User: How does a small helical binder grip a surface where exposed phenylalanine, leucine and methionine side chains lie among charged and polar ones? The target is an antitoxin SocA-like Panacea domain-containing protein from Bacteroidales, and the binder has 77 residues.

Target sequence: MNKIFAFDYMLSLFEQWYKEEGKESMNFQNCSKLSVLKLLFLTAAPKREGARDLLDVFNNFHALPYGPVESDIYNAIQDNRLPSYIVTERSIIKKENVILPYRIEDYTQVKDAVNTLKEKNEHLILLNAFSLVEITHKWESWRQSITFARLMEMSSYKMTIESIRNDRNKYFE

Starting binder: MKDKEYEEFKKHFEEIKKAKEKIVKEGKKLTKKEIKEYKRIAASLQEFFDKYPSEEAKELRDELFEIRKLLLEQMNQ

Here is the predicted structure of the unmutated complex.
């Protein structure tokens, strides 16, 4: 699976999830970059001990003050490299007339991960960005890495795949 | 194959525990030189944990985490 395409497809699944859970007056286009970056972490992480995850695809998470960030996805957002979406600080704009450069049939693991996250907490998609950040702050893997970054006077530090997988307290609320 | 690296890890871990004793048991404020040396030791320990992830080492990682919080408090005074 291509990392950028997996996230592009994931955003389409978040949009669908938002429509299922949101009121008609609410619009996915008003979601923020911060929100979808936190939802990416919660989607990619294993939902219980030993469960399948997407960390072999999304393998570049770093602990930042506002929670885990997949650095390659952050850069893809900043460089406008997503096929279907423009993601800004305050909005997500769906591109028109996109011919997808990938087949969704090749990305069923992304759909499975989103569905498993829904089962854990179907209301996550409606939470504001700061509530999502607070959830991710509970993860030992983030707390360990951010404290080390702060000690070393660095802006961030890598969260290893193993630290995320072995996190004993996997929080989704 | 990790015998040499593990012995170095143990030495560094015992050394950084001295920071905790100085701060908590003796009530000392660390000097800038001491903080710099303990940061170097903390970096070495983190590299070991990154290279050799193990669930069995969870208690050691937790103890290192507590020591890092104490060092961070010393830096921010």
């Amino acid at each position: 699976m291509n990392k950028i395409f997996a996230f592009d497809y994931m955003l389409s699944l978040f949009e669908q999830w938002y429509k299922e859970e949101g009121k008609e007056s609410m619009n996915f286009q008003n979601c923020s970059k911060l929100s979808v970056l936190k939802l990416l972490f919660l989607t990619a992480a294993p939902k219980r001990e030993g469960a399948r995850d997407l960390l072999d695809v999304f393998n570049n998470f770093h602990a930042l003050p506002y929670g885990p960030v997949e650095s390659d996805i952050y850069n893809a957002i900043q460089d406008n490299r997503l096929p279907s979406y423009i993601v800004t600080e305050r909005s997500i704009i769906k591109k028109e007339n996109v011919i997808l450069p990938y087949r969704i049939e090749d990305y069923t693991q992304v759909k499975d991960a989103v569905n498993t996250l829904k089962e854990k907490n179907e209301h996550l998609i409606l939470l504001n960005a700061f509530s999502l950040v607070e959830i991710t702050h509970k993860w030992e893997s983030w707390r360990q890495s951010i404290t080390f970054a702060r000690l070393m006077e660095m802006s961030s530090y890598k969260m290893t795949i193993e630290s995320i997988r072995n996190d004993r307290n996997k929080y989704f609320e | 194959m990790k015998d040499k690296e593990y012995e170095e890890f143990k030495k560094h871990f015992e050394e950084i525990k001295k920071a905790k004793e100085k701060i908590v048991k003796e009530g000392k404020k660390l000097t800038k030189k001491e903080i710099k040396e303990y940061k170097r030791i903390a970096a070495s320990l983190q590299e070991f944990f990154d290279k050799y992830p193990s669930e069995e080492a969870k208690e050691l990682r937790d103890e290192l985490f507590e020591i890092r919080k104490l060092l961070l408090e010393q830096m921010n005074q």

Reply: It has to cover the greasy groups while finding partners for nearby polar ones, or leaving them in water. All structures and binding outcomes here come from computation rather than measurement. Binder helices 2 and 3 lie against target F148, L151 and M152, and the loop between them reaches target E162 and R168. Each variant is made from, and compared with, the best design so far, called the template.

User: What does P53Y do in that loop?

Reply: Predicted affinity rises sharply. Proline touches only target E162, whereas tyrosine also reaches S163 and N166. Elsewhere, binder A43, D50 and L72 gain contacts with target F148, T160 and L151, respectively. The large ring probably covers more of this polar surface, and removing proline may let the loop settle differently. This variant becomes the template.

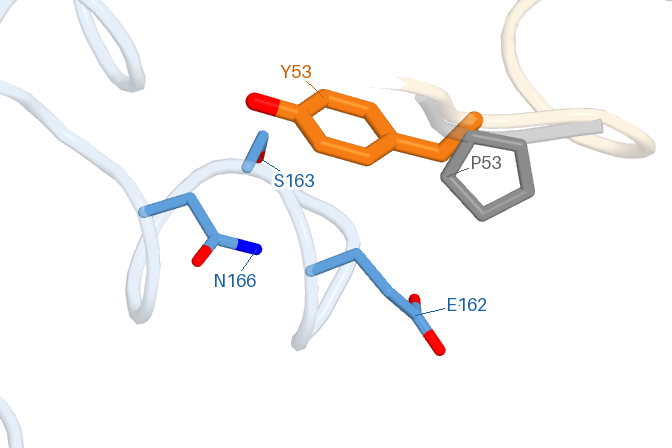
P53Y, with the old side chain in gray, the new one in orange, and target E162, S163 and N166 in blue. Here and below, any dashes link polar atoms that lie close in one sampled model; the text goes by what most predictions agree on, which may be fewer bonds.

User: And A43R in helix 2, together with F65H in helix 3?

Reply: The pair is predicted to bind better. Arginine keeps alanine's contact with target F148 and extends to M152. Histidine stays against target Q144 and T147 but gives up phenylalanine's contact with R143. Binder D62 gains a hydrogen bond to target Q144, while binder R68 loses its bond to that residue's backbone. Binder D50 and Y53 also part from target T160 and S163. Neither mutation can be credited alone, and both enter the template.

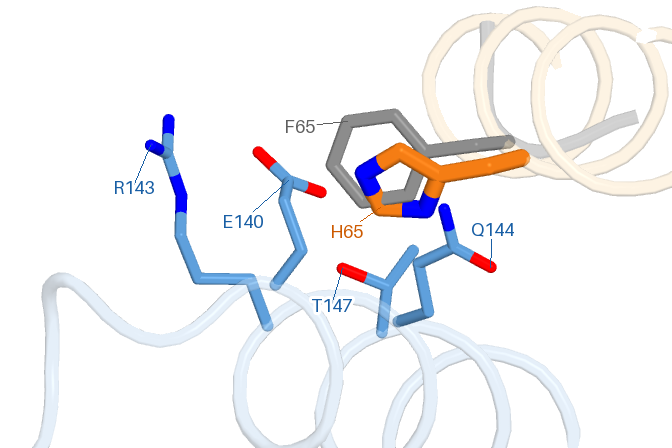
F65H beside target E140, R143, Q144 and T147.

User: What about Q46R, in helix 2?

Reply: It brings a large predicted loss. Glutamine rests against target F148 and Y157, and with arginine no reliable bound arrangement emerges. A longer, charged side chain may fit poorly beside these rings. The template keeps Q46.

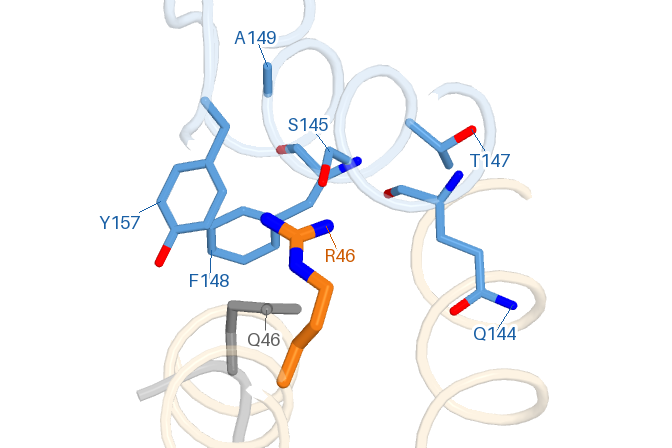
Q46R laid onto the template's pose, near target Q144, T147, F148 and Y157.

User: How does R68N fare in helix 3?

Reply: It is predicted to be helpful. Arginine lies against target F148 and L151, while asparagine touches only L151, so the contacts alone do not explain the gain. Possibly a small neutral group is easier to hold beside a hydrophobic patch than a charge that prefers water. N68 joins the template.

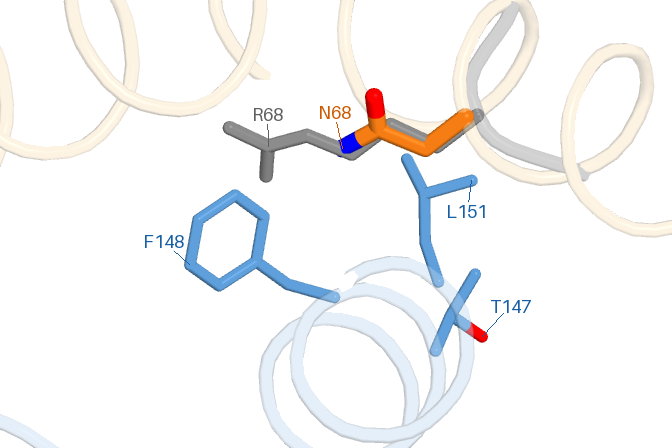
R68N beside target T147, F148 and L151.

User: Suppose R43A restores the alanine, alongside K69L in helix 3.

Reply: Predicted affinity is about unchanged. Alanine retains arginine's contact with target M152 but not F148. Leucine settles against target T147, which lysine only grazes, and binder Y53 gains a hydrogen bond to target N166. R43 thus seems dispensable here, although the mutations could offset each other. Neither is kept.

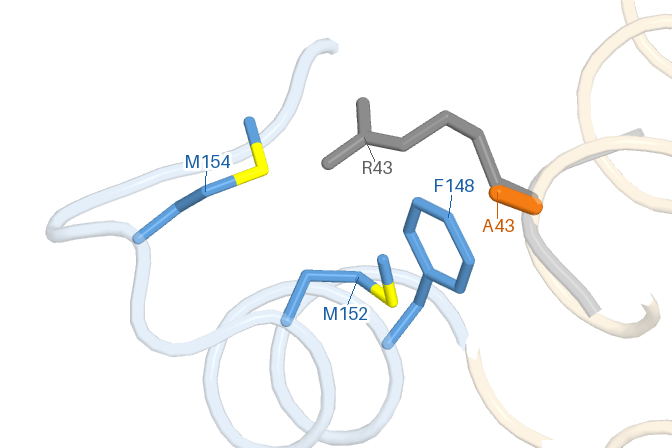
R43A near target F148, M152 and M154.

User: What happens with Q46M plus the loop mutation E55Y?

Reply: This variant is predicted to bind far worse. In the template, Q46 meets target F148 and Y157, and E55 hydrogen-bonds to target N166. The variant cannot be placed with confidence, so its contacts are unknown. The result for Q46R casts suspicion on losing glutamine, but E55Y may contribute. The template stands.

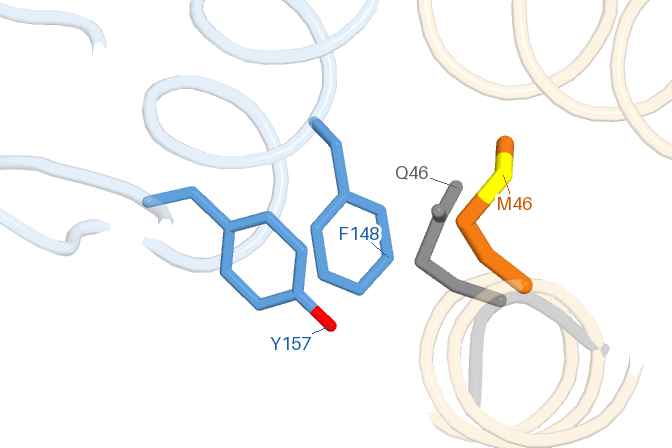
Q46M superimposed on the template's pose, with target F148 and Y157.

User: And D50S in helix 2 with K58R in helix 3?

Reply: Predicted affinity falls. Serine loses aspartate's hydrogen bond to target Y157 and merely brushes T160. Arginine, like lysine, sits against target R168, placing positive charges close together. Binder D62 gains a salt bridge to R168, and binder E55 loses its packing against target N166. The missing hydrogen bond is a plausible cause, since carboxylates pair well with tyrosine hydroxyls, but the effects are not separated. Both mutations are dropped.

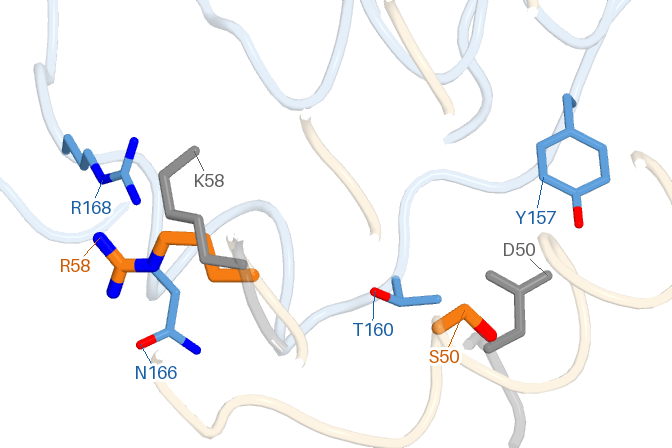
D50S and K58R with target Y157, T160, N166 and R168.

User: What comes of combining R43L and Y53R?

Reply: Together they are predicted to be very harmful. Leucine keeps target M152 but loses F148. The new arginine forms a salt bridge with target E162 but lacks tyrosine's contact with N166. The binder shifts, and its E55 and K58 no longer rest against target N166 and R168. An added charge pair apparently cannot make up for the disturbed fit, whichever mutation causes it. The template is unchanged.

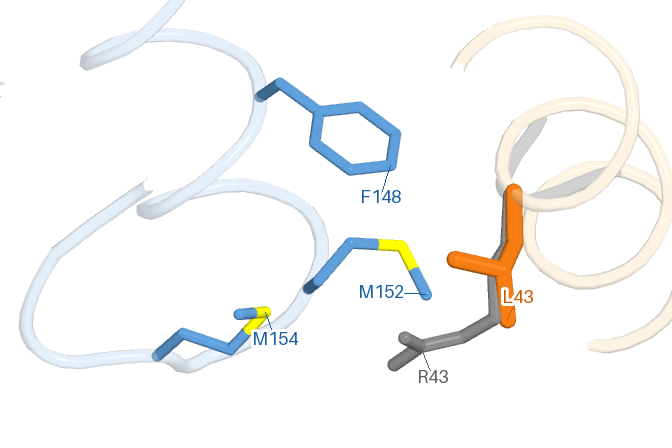
R43L near target F148, M152 and M154.

User: How about K39M, in helix 2?

Reply: Predicted affinity falls steeply. Lysine lays its carbon chain along target L151 and M152, hydrogen-bonds to the L151 backbone and forms a salt bridge with E153. The variant yields no trustworthy complex. Methionine can imitate the chain but not the charged tip, which suggests the polar interactions matter. K39 stays.

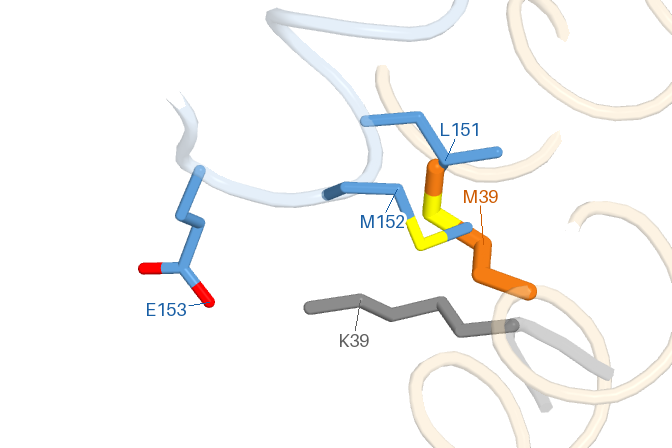
K39M laid onto the template's pose, beside target L151, M152 and E153.

User: And K39R at the same position?

Reply: This too is a large predicted loss. No dependable arrangement shows whether arginine can replace lysine's contacts with target L151, M152 and E153. Positive charge alone therefore seems insufficient: lysine's compact amino group may fit where the broad, flat guanidinium cannot. The template retains lysine.

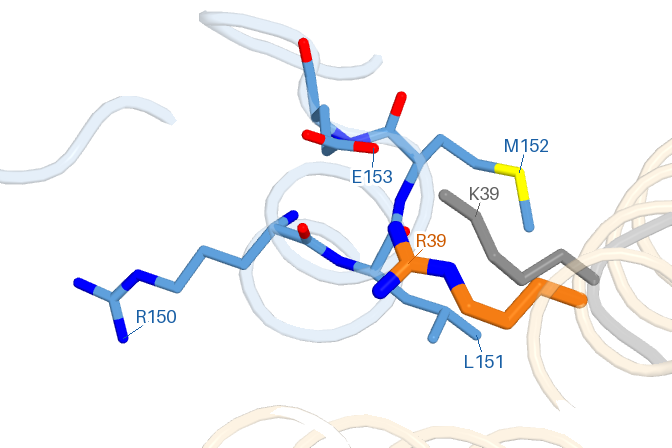
K39R laid onto the template's pose, beside target R150, L151, M152 and E153.

User: What does K58W do?

Reply: It is predicted to be harmless, with no clear gain. Tryptophan rests on target R168 as lysine does, without the like charge. Binder D62 gains a salt bridge to R168, while binder E55 loses packing against target N166. These changes may balance, and the mutation is not adopted.

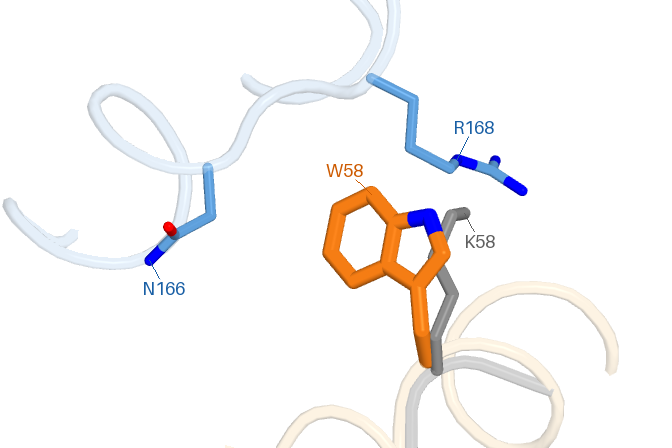
K58W beside target N166 and R168.

User: What if K58D reverses the charge?

Reply: Predicted affinity holds about level. Aspartate keeps the contact with target R168, though the new salt bridge to it again comes from binder D62. Binder E55 loses packing against target N166 and comes near the binder's own E49, another negative charge. K58 remains. Its tolerance of such different replacements points toward D50S as the cause of the earlier paired loss, without clearing K58R.

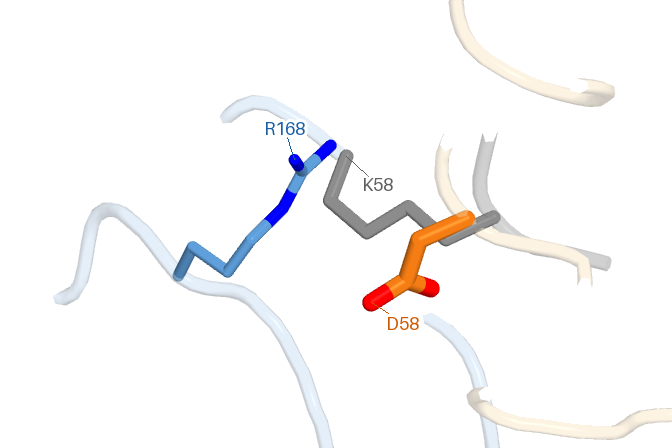
K58D beside target R168.

User: How does E55S fare?

Reply: The variant is predicted to bind about as well as the template. Glutamate touches and hydrogen-bonds to target N166, whereas serine has no consistent partner on the target. That bond seems to add little, perhaps because water competes for it. The template keeps E55.

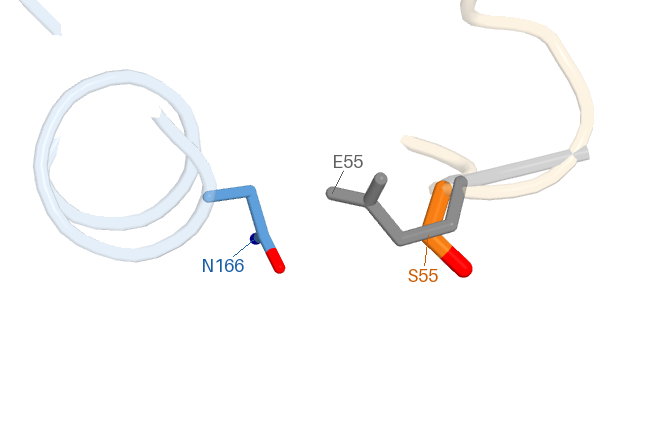
E55S near target N166.

User: What about Y53D?

Reply: The predicted loss is large. Tyrosine lies against target E162 and N166, but aspartate makes no lasting contact, and the binder moves. Losing the ring's broad surface probably hurts, and a negative charge near E162 may add repulsion. Y53 is retained.

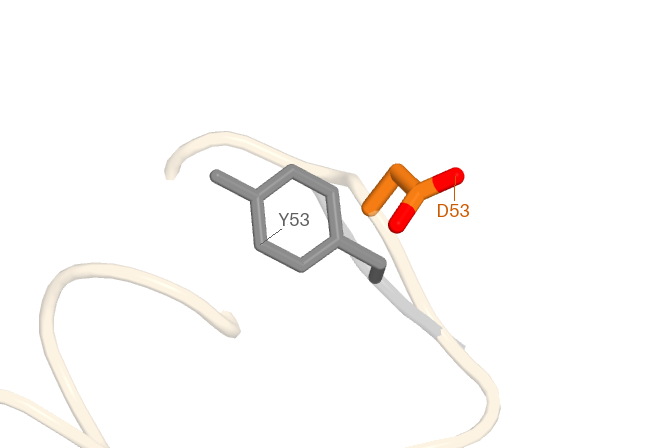
Y53D, with the template binder laid onto the new pose and no target residue near enough to draw.

User: And K69A?

Reply: Predicted affinity is essentially steady. Alanine, like lysine, only skims target T147, and binder Y53 gains a hydrogen bond to target N166. Position 69 appears peripheral, consistent with the variant carrying leucine there. The template does not change.

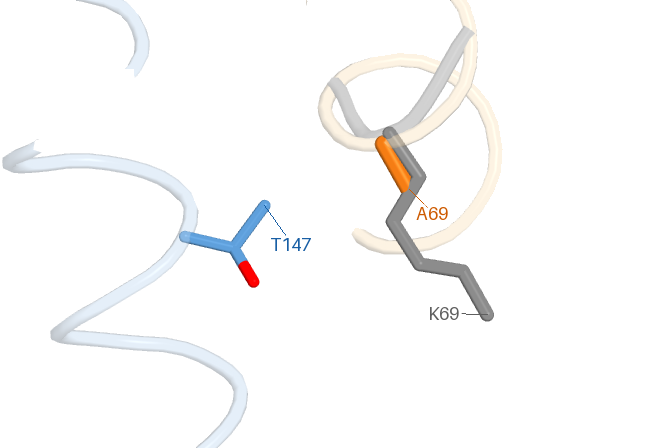
K69A near target T147.

User: What does E55L do?

Reply: It is predicted to be harmless, but no better. Leucine preserves the contact with target N166 without glutamate's hydrogen bond. As with serine, that bond appears optional, which also makes Q46M the likelier cause of the loss with E55Y, although tyrosine alone is untested. The mutation is not carried forward.

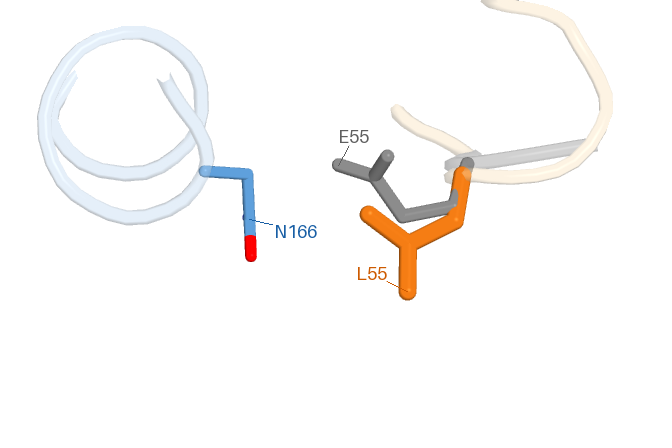
E55L beside target N166.

User: Which design comes out best overall?

Reply: The template carrying A43R, P53Y, F65H and R68N. It is predicted to bind far better than the starting binder, and its interface is modelled with confidence.

Final binder: MKDKEYEEFKKHFEEIKKAKEKIVKEGKKLTKKEIKEYKRIARSLQEFFDKYYSEEAKELRDELHEINKLLLEQMNQ

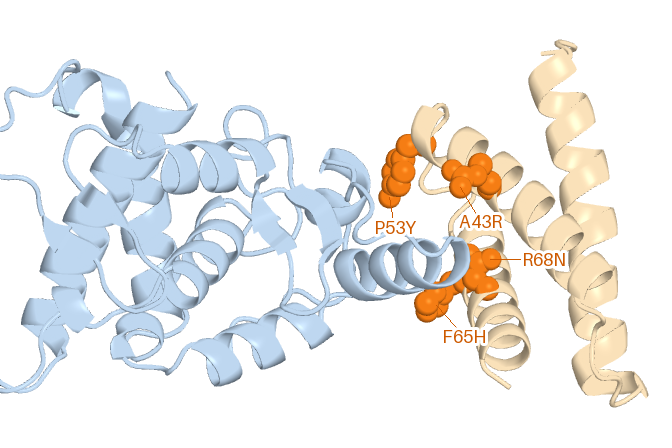
The final complex, with the target in pale blue, the binder in pale orange and side chains that differ from the start as orange spheres.

User: So what does this target want from a binder?

Reply: The predictions favor lysine at binder position 39, where it combines packing with polar bonds to target L151 and E153. They also favor glutamine at 46 against target F148 and Y157, tyrosine at 53 over target E162 and N166, and probably aspartate at 50 to bond with Y157.

In helix 3, small neutral asparagine is preferred to arginine at 68, where it joins binder L71, L72 and M75 around target L151, though those hydrophobic residues are untested. Binder R43 and H65 are favored as a pair, with their separate worth unresolved. Positions 55, 58 and 69 tolerate varied side chains.

The predictions argue against methionine or arginine at 39, arginine and probably methionine at 46, and aspartate at 53. Arginine at 53 is also suspect, since its variant fares poorly despite a new salt bridge. At these positions, side-chain shape appears to matter along with charge.